# Shaping a minibinder for a YHS domain protein

The target is a YHS domain protein from Paracoccaceae, and the sequence here may be just one domain of it. Its binding site combines loops, a short stretch of strand and part of a helix.

Target sequence: MTAGLATSLSVVGTPAQAGRAMFCTIEGLAIDGYDPVSYFSTQGPRRGRRDISVMWKGAIWRFATPKHRDMFELNPWALAPRYGAYCAYAMSQGILVPGSPRVWHLVNGRLYLTQDVEAHERWRKDMVSHIAKADVNWPAILLTERS

Starting binder, 94 residues: EDEEDEDEEDEEITEEEKKLFKKAIKLYKKKFGKDFNIEDMKFESDEDKNGDKLLELYNDEYSIILLFQKGKYYAMIPNIENKKEYDFYEIPLQ

Folding the sequences together gives this model.
């Protein structure tokens, strides 16, 4: 057991101490394998390739091109979805819910996900307020048992 | 033989999906004056384990996106007053 060395990177993720994972994943894969850099293009997001990937913050990230992988490695916090790819609207409400990689929004150069179209529409009605609230909740929300 | 799932996903656009894209294209044209020919665009789709789908027709300059979620199709259309934002327009099923 290679505990402590992101020991679960090559296997199953290491259990969190008393909170949830920094990034929302399914079987270790962030954002369902969509290329996080591709969201910032003028086209919609692209599926990343299995053979073009990195391990970062306990998650596997896939990319459509080696160029996108290189960009992500240089600036991962700027390119990854905010709030660990959890739903930005639920985050503003103090609730930890997975975001959908298929329901996204870019604002001020940052990527946000929500769980569904209804959450997205509620979030957009007052983005400034919801972002401010989510900023207060994140990342401390990861330490709550309930969520 | 083909047991390699590589083509198990809904790679090919269906006639039903074409009808949905035609509705989205009509809406796009009405809002922005831009028209598209499906036959000139590339198609990609992606489906997750819950049946949610993102469908896209694109070329080098433009992308038309449909989302299927919770039994409904939506066209993602740029907001006319702030084109960095998107509106979701439900597309009725026939």
């Amino acid at each position: 057991m290679t505990a402590g060395l992101a020991t679960s990177l090559s296997v199953v993720g290491t259990p969190a101490q008393a909170g949830r994972a920094m990034f929302c994943t399914i079987e270790g894969l962030a954002i369902d394998g969509y290329d996080p850099v591709s969201y910032f293009s003028t086209q919609g997001p692209r599926r990343g390739r299995r053979d073009i990937s990195v391990m970062w913050k306990g998650a596997i990230w896939r990319f459509a091109t080696p160029k996108h992988r290189d960009m992500f490695e240089l600036n991962p916090w700027a390119l990854a979805p905010r709030y660990g790819a959890y739903c930005a609207y639920a985050m503003s409400q103090g609730i930890l819910v997975p975001g959908s990689p298929r329901v996204w929004h870019l604002v001020n150069g940052r990527l946000y996900l929500t769980q569904d179209v209804e959450a997205h529409e509620r979030w957009r009605k007052d983005m400034v307020s919801h972002i401010a609230k989510a900023d207060v909740n994140w990342p401390a929300i990861l330490l709550t048992e309930r969520s | 033989e083909d047991e390699e799932d590589e083509d198990e996903e809904d790679e090919e656009i269906t006639e039903e999906e074409k009808k949905l894209f035609k509705k989205a294209i009509k809406l796009y044209k009405k809002k922005f004056g831009k028209d598209f020919n499906i036959e000139d665009m590339k198609f990609e789709s992606d489906e997750d384990k819950n049946g949610d789908k993102l469908l896209e027709l694109y070329n080098d300059e433009y992308s038309i996106i449909l989302l299927f979620q919770k039994g409904k199709y939506y066209a993602m259309i740029p907001n006319i007053e702030n084109k960095k934002e998107y509106d979701f327009y439900e597309i009725p099923l026939q």

On the target, the loops present Tyr34, the run from Gln43 to Arg47, and Arg102. The strand carries Trp104 and His105, and the helix runs through Val117, His120 and Arg124. The binder meets them mainly with its own strands.

All structures and binding effects described here come from computation, and none has been measured. Each step makes one or more substitutions in the current lead, the best binder so far, and is judged against it.

## The binder's strands and flanking loops

What is the predicted binding consequence of Tyr86→Phe? Decline. In the starting design, Tyr86 lies on the fifth strand and makes a backbone hydrogen bond to the target's Arg124. Phenylalanine keeps that backbone and lacks only the hydroxyl, yet no reliable complex emerges. A polar group on the ring may matter, though the original contact does not show why.

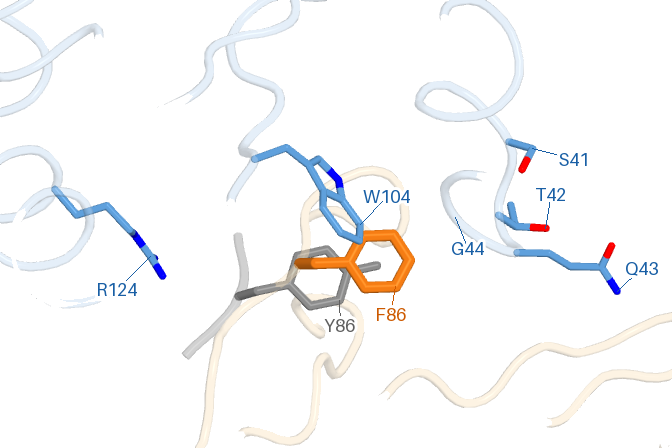
Tyr86→Phe near the target's Gln43, Trp104 and Arg124, with the old side chain gray, the new one orange and target residues blue. In every panel, a dashed line is a polar contact in that particular model; the description keeps to bonds found in a majority of the models.

Would you say Leu54→Phe is predicted to bind more tightly or more loosely than the current lead? Neither; it binds about as well. Leu54, on the second strand, rests against the target's Tyr34, Arg102 and Trp104. Phenylalanine keeps Tyr34 and Arg102, but both it and the binder's Ile65 lose touch with Trp104, while the binder's Leu67 reaches Arg102. The larger side chain seems merely to redistribute the packing, and leucine stays.

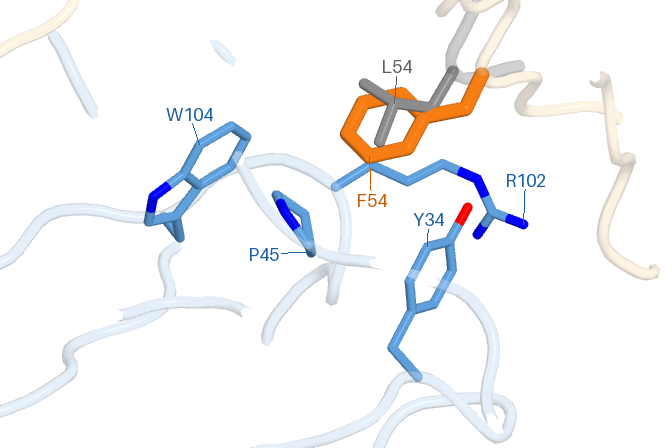
Leu54→Phe among the target's Tyr34, Pro45, Arg102 and Trp104.

What consequence does Gln69→Leu/Glu85→His have? Predicted binding becomes weaker. Gln69, on the third strand, hydrogen-bonds to the target's backbone at Gln115 and Val117, which a leucine side chain cannot do. Glu85, in a loop, lies against the target's His105 and forms a salt bridge with its Arg124. The variant has no dependable placement, and either change could be responsible.

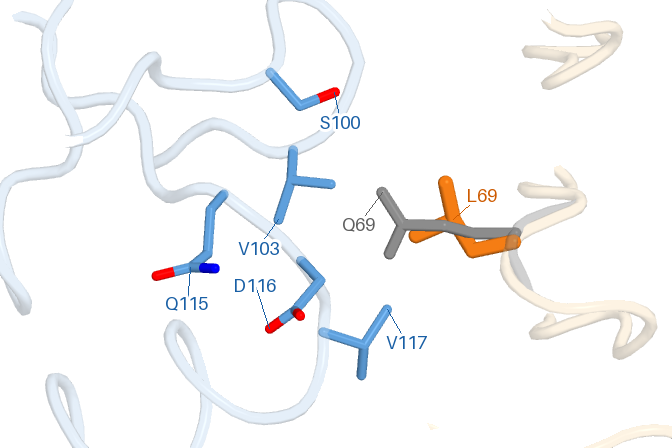
Gln69→Leu beside the target's Gln115, Asp116 and Val117, with the variant laid onto the earlier design's pose.

If Tyr58→Lys/Ser63→Asn went into the binder, would the modelled complex be more or less stable? Less stable. Tyr58, on the second strand, leans on the target's Arg46, and Ser63, on the third, on its Gln43. Lysine could bring positive charge near the arginine, and asparagine needs more room than serine. These remain guesses, since no convincing arrangement is found.

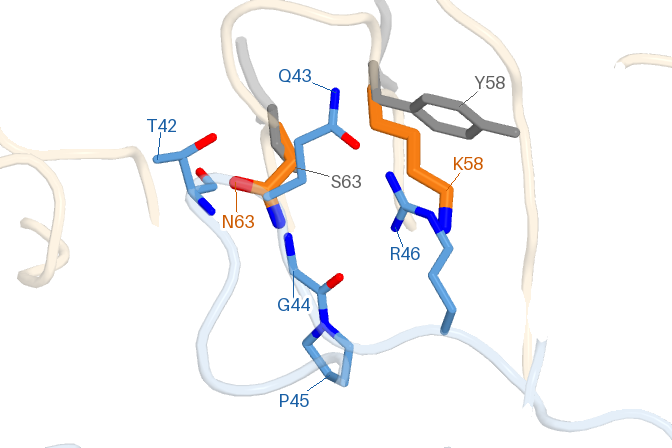
Tyr58→Lys/Ser63→Asn near the target's Gln43 and Arg46, with the variant laid onto the earlier design's pose.

Should we expect Glu9→Gln to boost binding? No, expect essentially no change. This loop position makes no lasting contact with the target, charged or neutral. The binder's Tyr58 slips off the target's Arg46 at no evident cost, and the starting design remains the current lead.

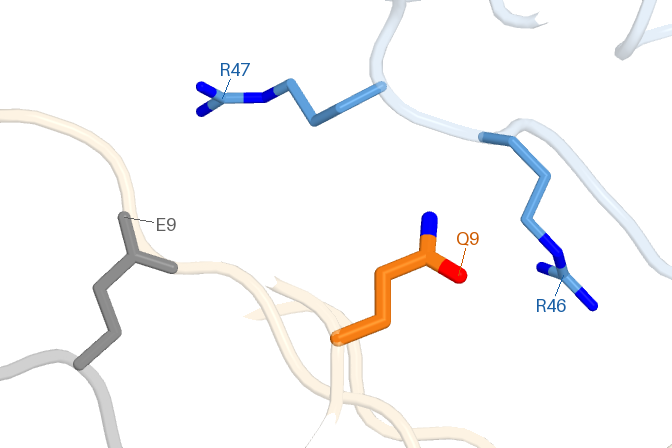
Glu9→Gln with the target's Arg46 and Arg47, the old binder laid onto the new pose.

Does Asp48→Glu/Lys70→Pro weaken or strengthen the predicted association? It weakens it. Asp48, on the first strand, forms a salt bridge with the target's Arg102, and Lys70, in a loop, forms one with its Asp116. Glutamate keeps the charge but lengthens the reach, while proline removes a charge and constrains the backbone. The variant cannot be placed with confidence, and the two effects cannot be separated.

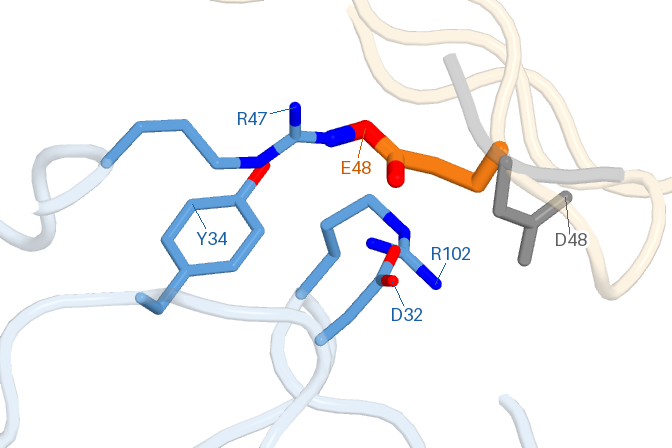
Asp48→Glu beside the target's Asp32, Tyr34, Arg47 and Arg102.

What verdict sums up the computed effect of Ile65→Val/Asp87→Glu? Decline. Ile65, on the third strand, touches the target's Trp104, and Asp87, on the fifth, pairs with its Arg124. Valine may fall short of the ring, or glutamate may misplace the charge. Both changes look conservative, yet together they leave no trustworthy complex.

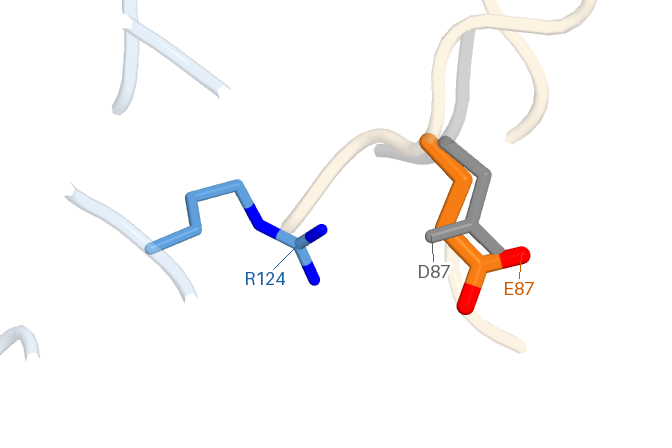
Asp87→Glu beside the target's Arg124.

## Around the target's arginines and Trp104

Is Glu44→Leu predicted to bind more tightly or more loosely? More tightly. Glu44, on the first strand, only grazes the target's Arg46, whereas leucine settles against it. Arginine has a hydrocarbon stem and a flat face as well as a charge, which may explain why a nonpolar neighbor suits it. The binder's Leu54 leaves the target's Tyr34, and its Tyr58 leaves Arg46, but the variant still becomes the current lead.

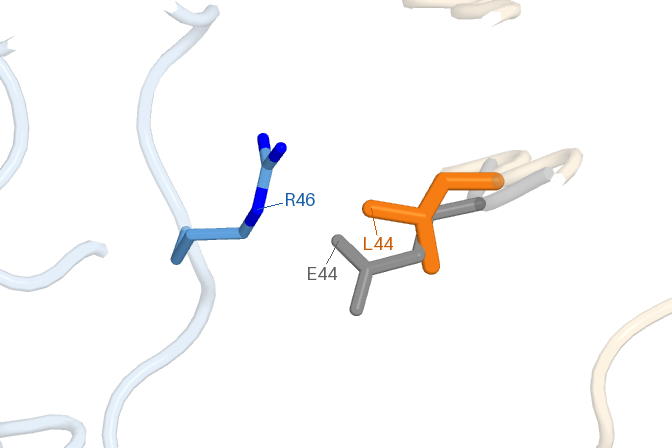
Glu44→Leu beside the target's Arg46.

What does Met76→Glu do to binding? It becomes weaker in the model. Met76, on the fourth strand, packs against the target's Trp104, and glutamate trades that packing for a hydrogen bond. The binder also loses contacts from Leu54 to the target's Pro45, from Glu56 to its Gly44 backbone, and from Lys70 to its Asp116. The new bond probably cannot repay the cost of putting a charge against a largely nonpolar ring.

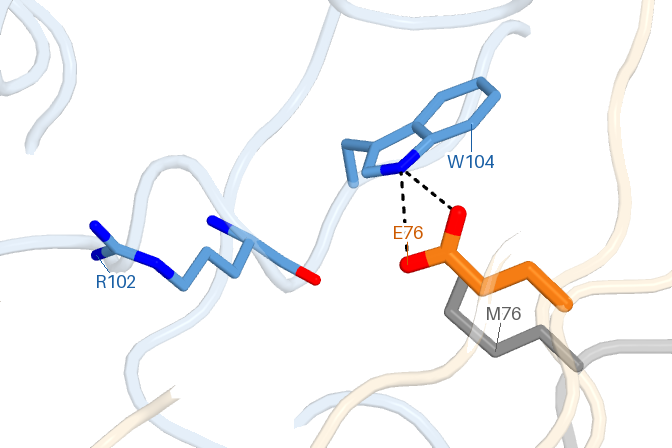
Met76→Glu near the target's Arg102 and Trp104.

With Glu56→Ala/Asn59→Glu, would the modelled complex be more or less stable? Much less stable. Both positions lie on the second strand. Glu56 hydrogen-bonds to the target's Gly44 backbone and pairs with its Arg46, while Asn59 makes a backbone hydrogen bond to its Gln43. Alanine offers no polar side chain, and glutamate adds a charge at position 59. No reliable structure shows which matters more.

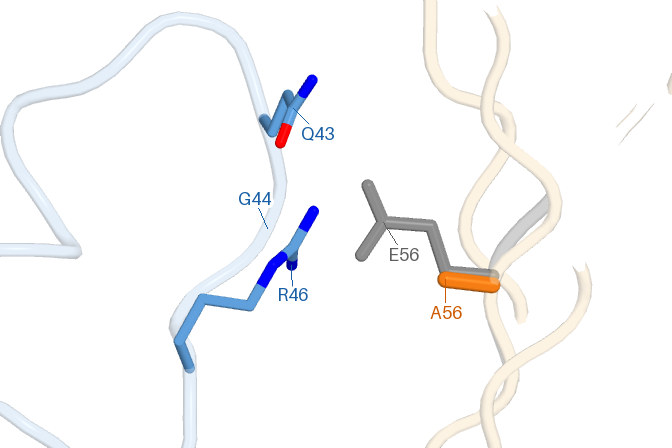
Glu56→Ala near the target's Gln43, Gly44 and Arg46, with the variant laid onto the earlier design's pose.

Should we expect Glu6→Asp/Asp48→Tyr to boost binding? No, expect a steep decline. Glu6, in a loop, has no steady partner on the target. Asp48 sits near the target's like-charged Asp32, but tyrosine could relieve that repulsion only by giving up the salt bridge to Arg102. Position 48 is the likelier cause, though the paired change and the uncertain placement leave this unproven.

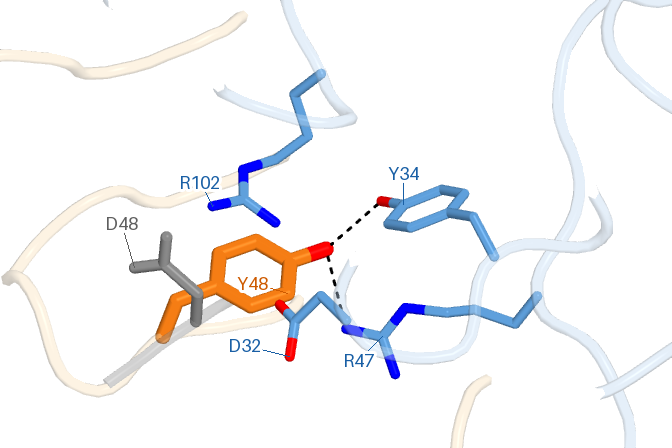
Asp48→Tyr among the target's Asp32, Tyr34, Arg47 and Arg102.

Does Tyr86→His weaken or strengthen the predicted association? It strengthens it. In the current lead, Tyr86 touches the target's Trp104 and bonds through the backbone to its Arg124. Histidine keeps both, adds a hydrogen bond to the Trp104 backbone, and packs against the target's His105, although the binder's Lys70 stops packing on the target's Asp116. A compact polar ring seems to supply what phenylalanine could not, and His86 is carried forward.

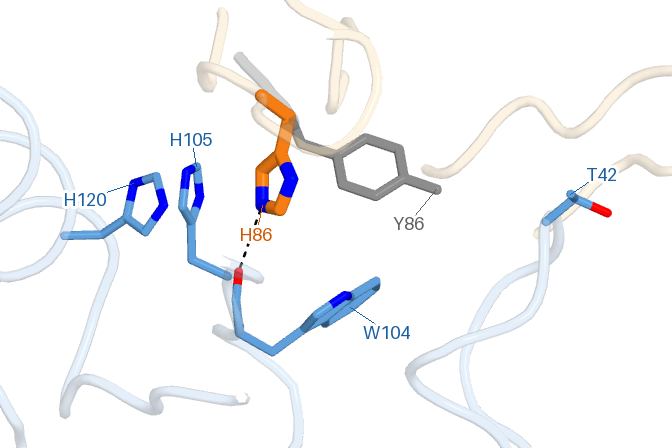
Tyr86→His near the target's Trp104, His105 and His120.

## Between the target's helix and its loops

What is predicted for binding with Tyr74→His? Decline. Tyr74, on the fourth strand, rests on the target's Val117, as does histidine. The binder picks up packing against the target's Arg102, Trp104 and Leu106, but its Leu54 leaves Trp104, and its Glu85 loses both His105 and Arg124. The smaller ring may seat the binder differently.

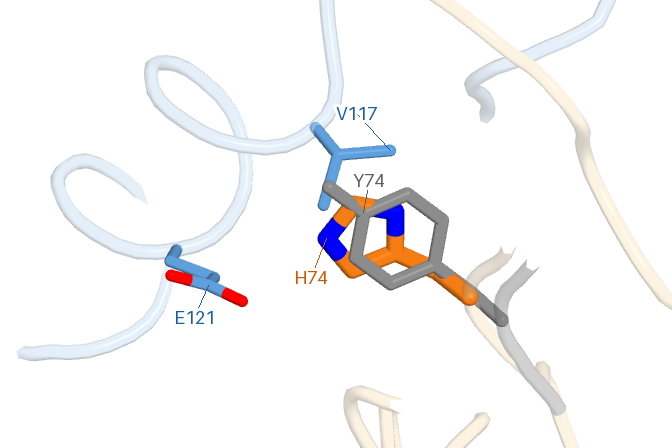
Tyr74→His near the target's Val117 and Glu121.

Would you say Asp48→Trp is modelled to bind more tightly or more loosely? Far more loosely. The salt bridge to the target's Arg102 is forfeited, and no credible complex forms. Here position 48 changes alone, so the loss belongs to it. All three replacements tried there are consistent with a need for a short acidic side chain.

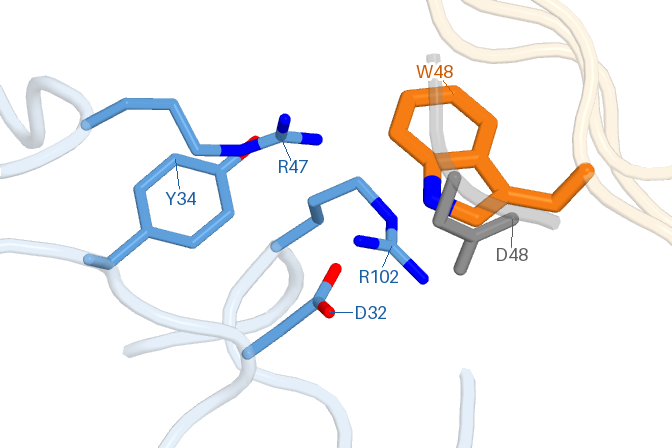
Asp48→Trp among the target's Asp32, Tyr34, Arg47 and Arg102.

What consequence does Tyr74→Ile have? Predicted binding becomes much weaker. Isoleucine still touches the target's Val117, but the binder's His86 loses its hydrogen bond to the target's Trp104 backbone and its packing on His105. As with histidine, the local contact survives while others suffer, suggesting that tyrosine's broad ring helps position the wider interface.

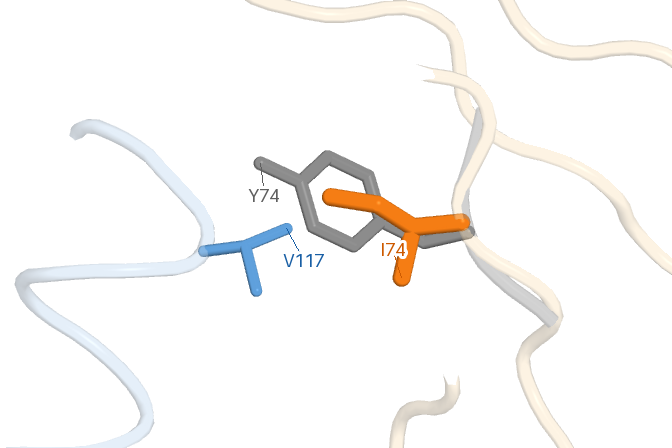
Tyr74→Ile beside the target's Val117.

If Glu56→Arg/Glu85→Gln went in, would the modelled complex be more or less stable? More stable. Arg56 gives up the salt bridge to the target's Arg46 and the bond to Gly44, bonding instead to the backbone of Gln43 and Pro45. Gln85 stays against the target's His105 and replaces the salt bridge to Arg124 with a hydrogen bond.

Elsewhere, the binder's Ser63 gains hydrogen bonds to the target's Gln43, and its Leu54 shifts from Pro45 and Trp104 to Tyr34, while its Leu44 leaves Arg46. Well-placed hydrogen bonds apparently can outweigh salt bridges. Neither substitution can take sole credit, and both enter the current lead.

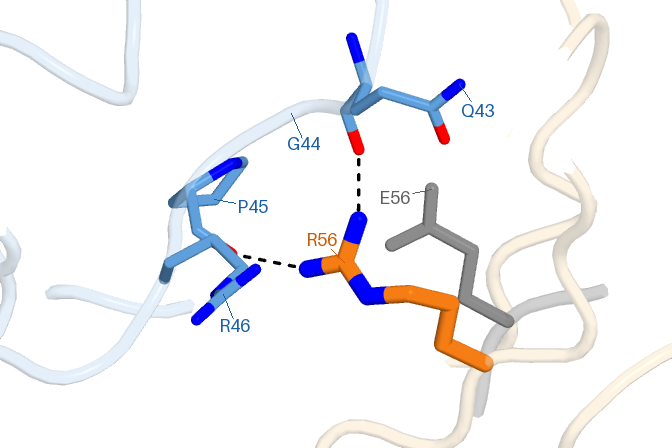
Glu56→Arg along the target's Gln43, Gly44, Pro45 and Arg46.

Should we expect His86→Val to boost binding? No, expect a decline. Valine still touches the target's Trp104 and keeps the backbone bond to Arg124, but loses the hydrogen bond to the Trp104 backbone and the contacts with His105. The binder's Ile65 also leaves Trp104, and its Gln85 releases Arg124. As with phenylalanine, a purely nonpolar side chain seems insufficient here.

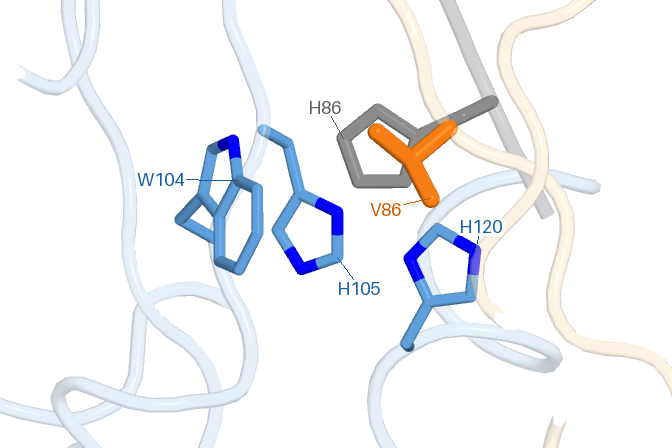
His86→Val near the target's Trp104, His105 and His120.

Does Ile65→Phe weaken or strengthen the predicted association? It strengthens it. Isoleucine reaches only the target's Trp104, whereas phenylalanine also covers Gly44 and Pro45, and the binder's Leu54 returns to Trp104. Hydrogen bonds from the binder's Arg56 to the target's Gln43 and from its Gln85 to Arg124 are lost. Filling the space between loop and tryptophan probably outweighs them, and Phe65 is kept.

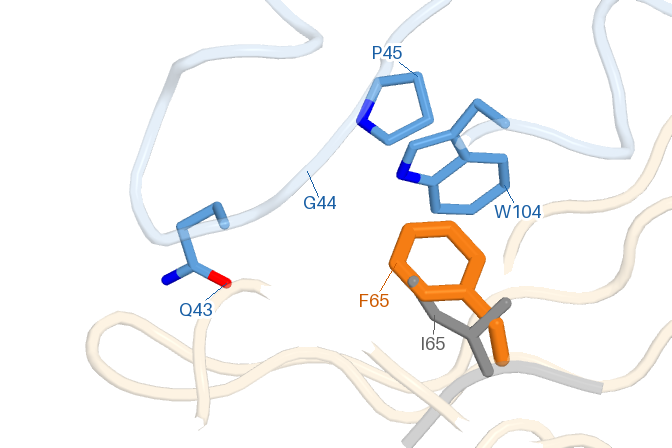
Ile65→Phe among the target's Gln43, Gly44, Pro45 and Trp104.

## The whole interface

The best design overall carries Glu44→Leu/Glu56→Arg/Ile65→Phe/Glu85→Gln/Tyr86→His. It is predicted to bind far better than the start, with a confidently modelled interface.

Final binder: EDEEDEDEEDEEITEEEKKLFKKAIKLYKKKFGKDFNIEDMKFLSDEDKNGDKLLRLYNDEYSIFLLFQKGKYYAMIPNIENKKQHDFYEIPLQ

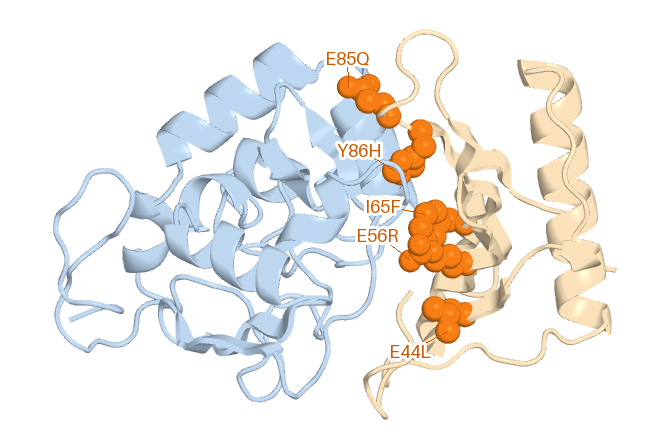
The whole final complex, with the target pale blue, the binder pale orange and the side chains that differ from the start as orange spheres.

So what does this target want? Around its Trp104, the predictions favor nonpolar packing from the binder's Leu54, Phe65 and Met76, with a small polar ring, His86, bonding to the backbone. Against its Val117 they favor tyrosine at binder position 74, accompanied by Phe88.

The favored design also keeps short acidic side chains, Asp46 and Asp48 at the target's Arg102 and Asp87 at its Arg124, and pairs Lys70 with the target's Asp116. The binder's Arg56, Ser63 and Gln69 hydrogen-bond to target backbone, and its Gln85 to His105 and the Leu106 backbone. Of these, only Asp48 is tested alone. Leu44 helps when introduced, although its contact does not persist.

The predictions argue against bulky rings at binder position 48, a negative charge at 76, histidine or isoleucine at 74, and purely nonpolar side chains at 86. They favor a close fit and bonds to the target's backbone over simply answering every arginine with an acid.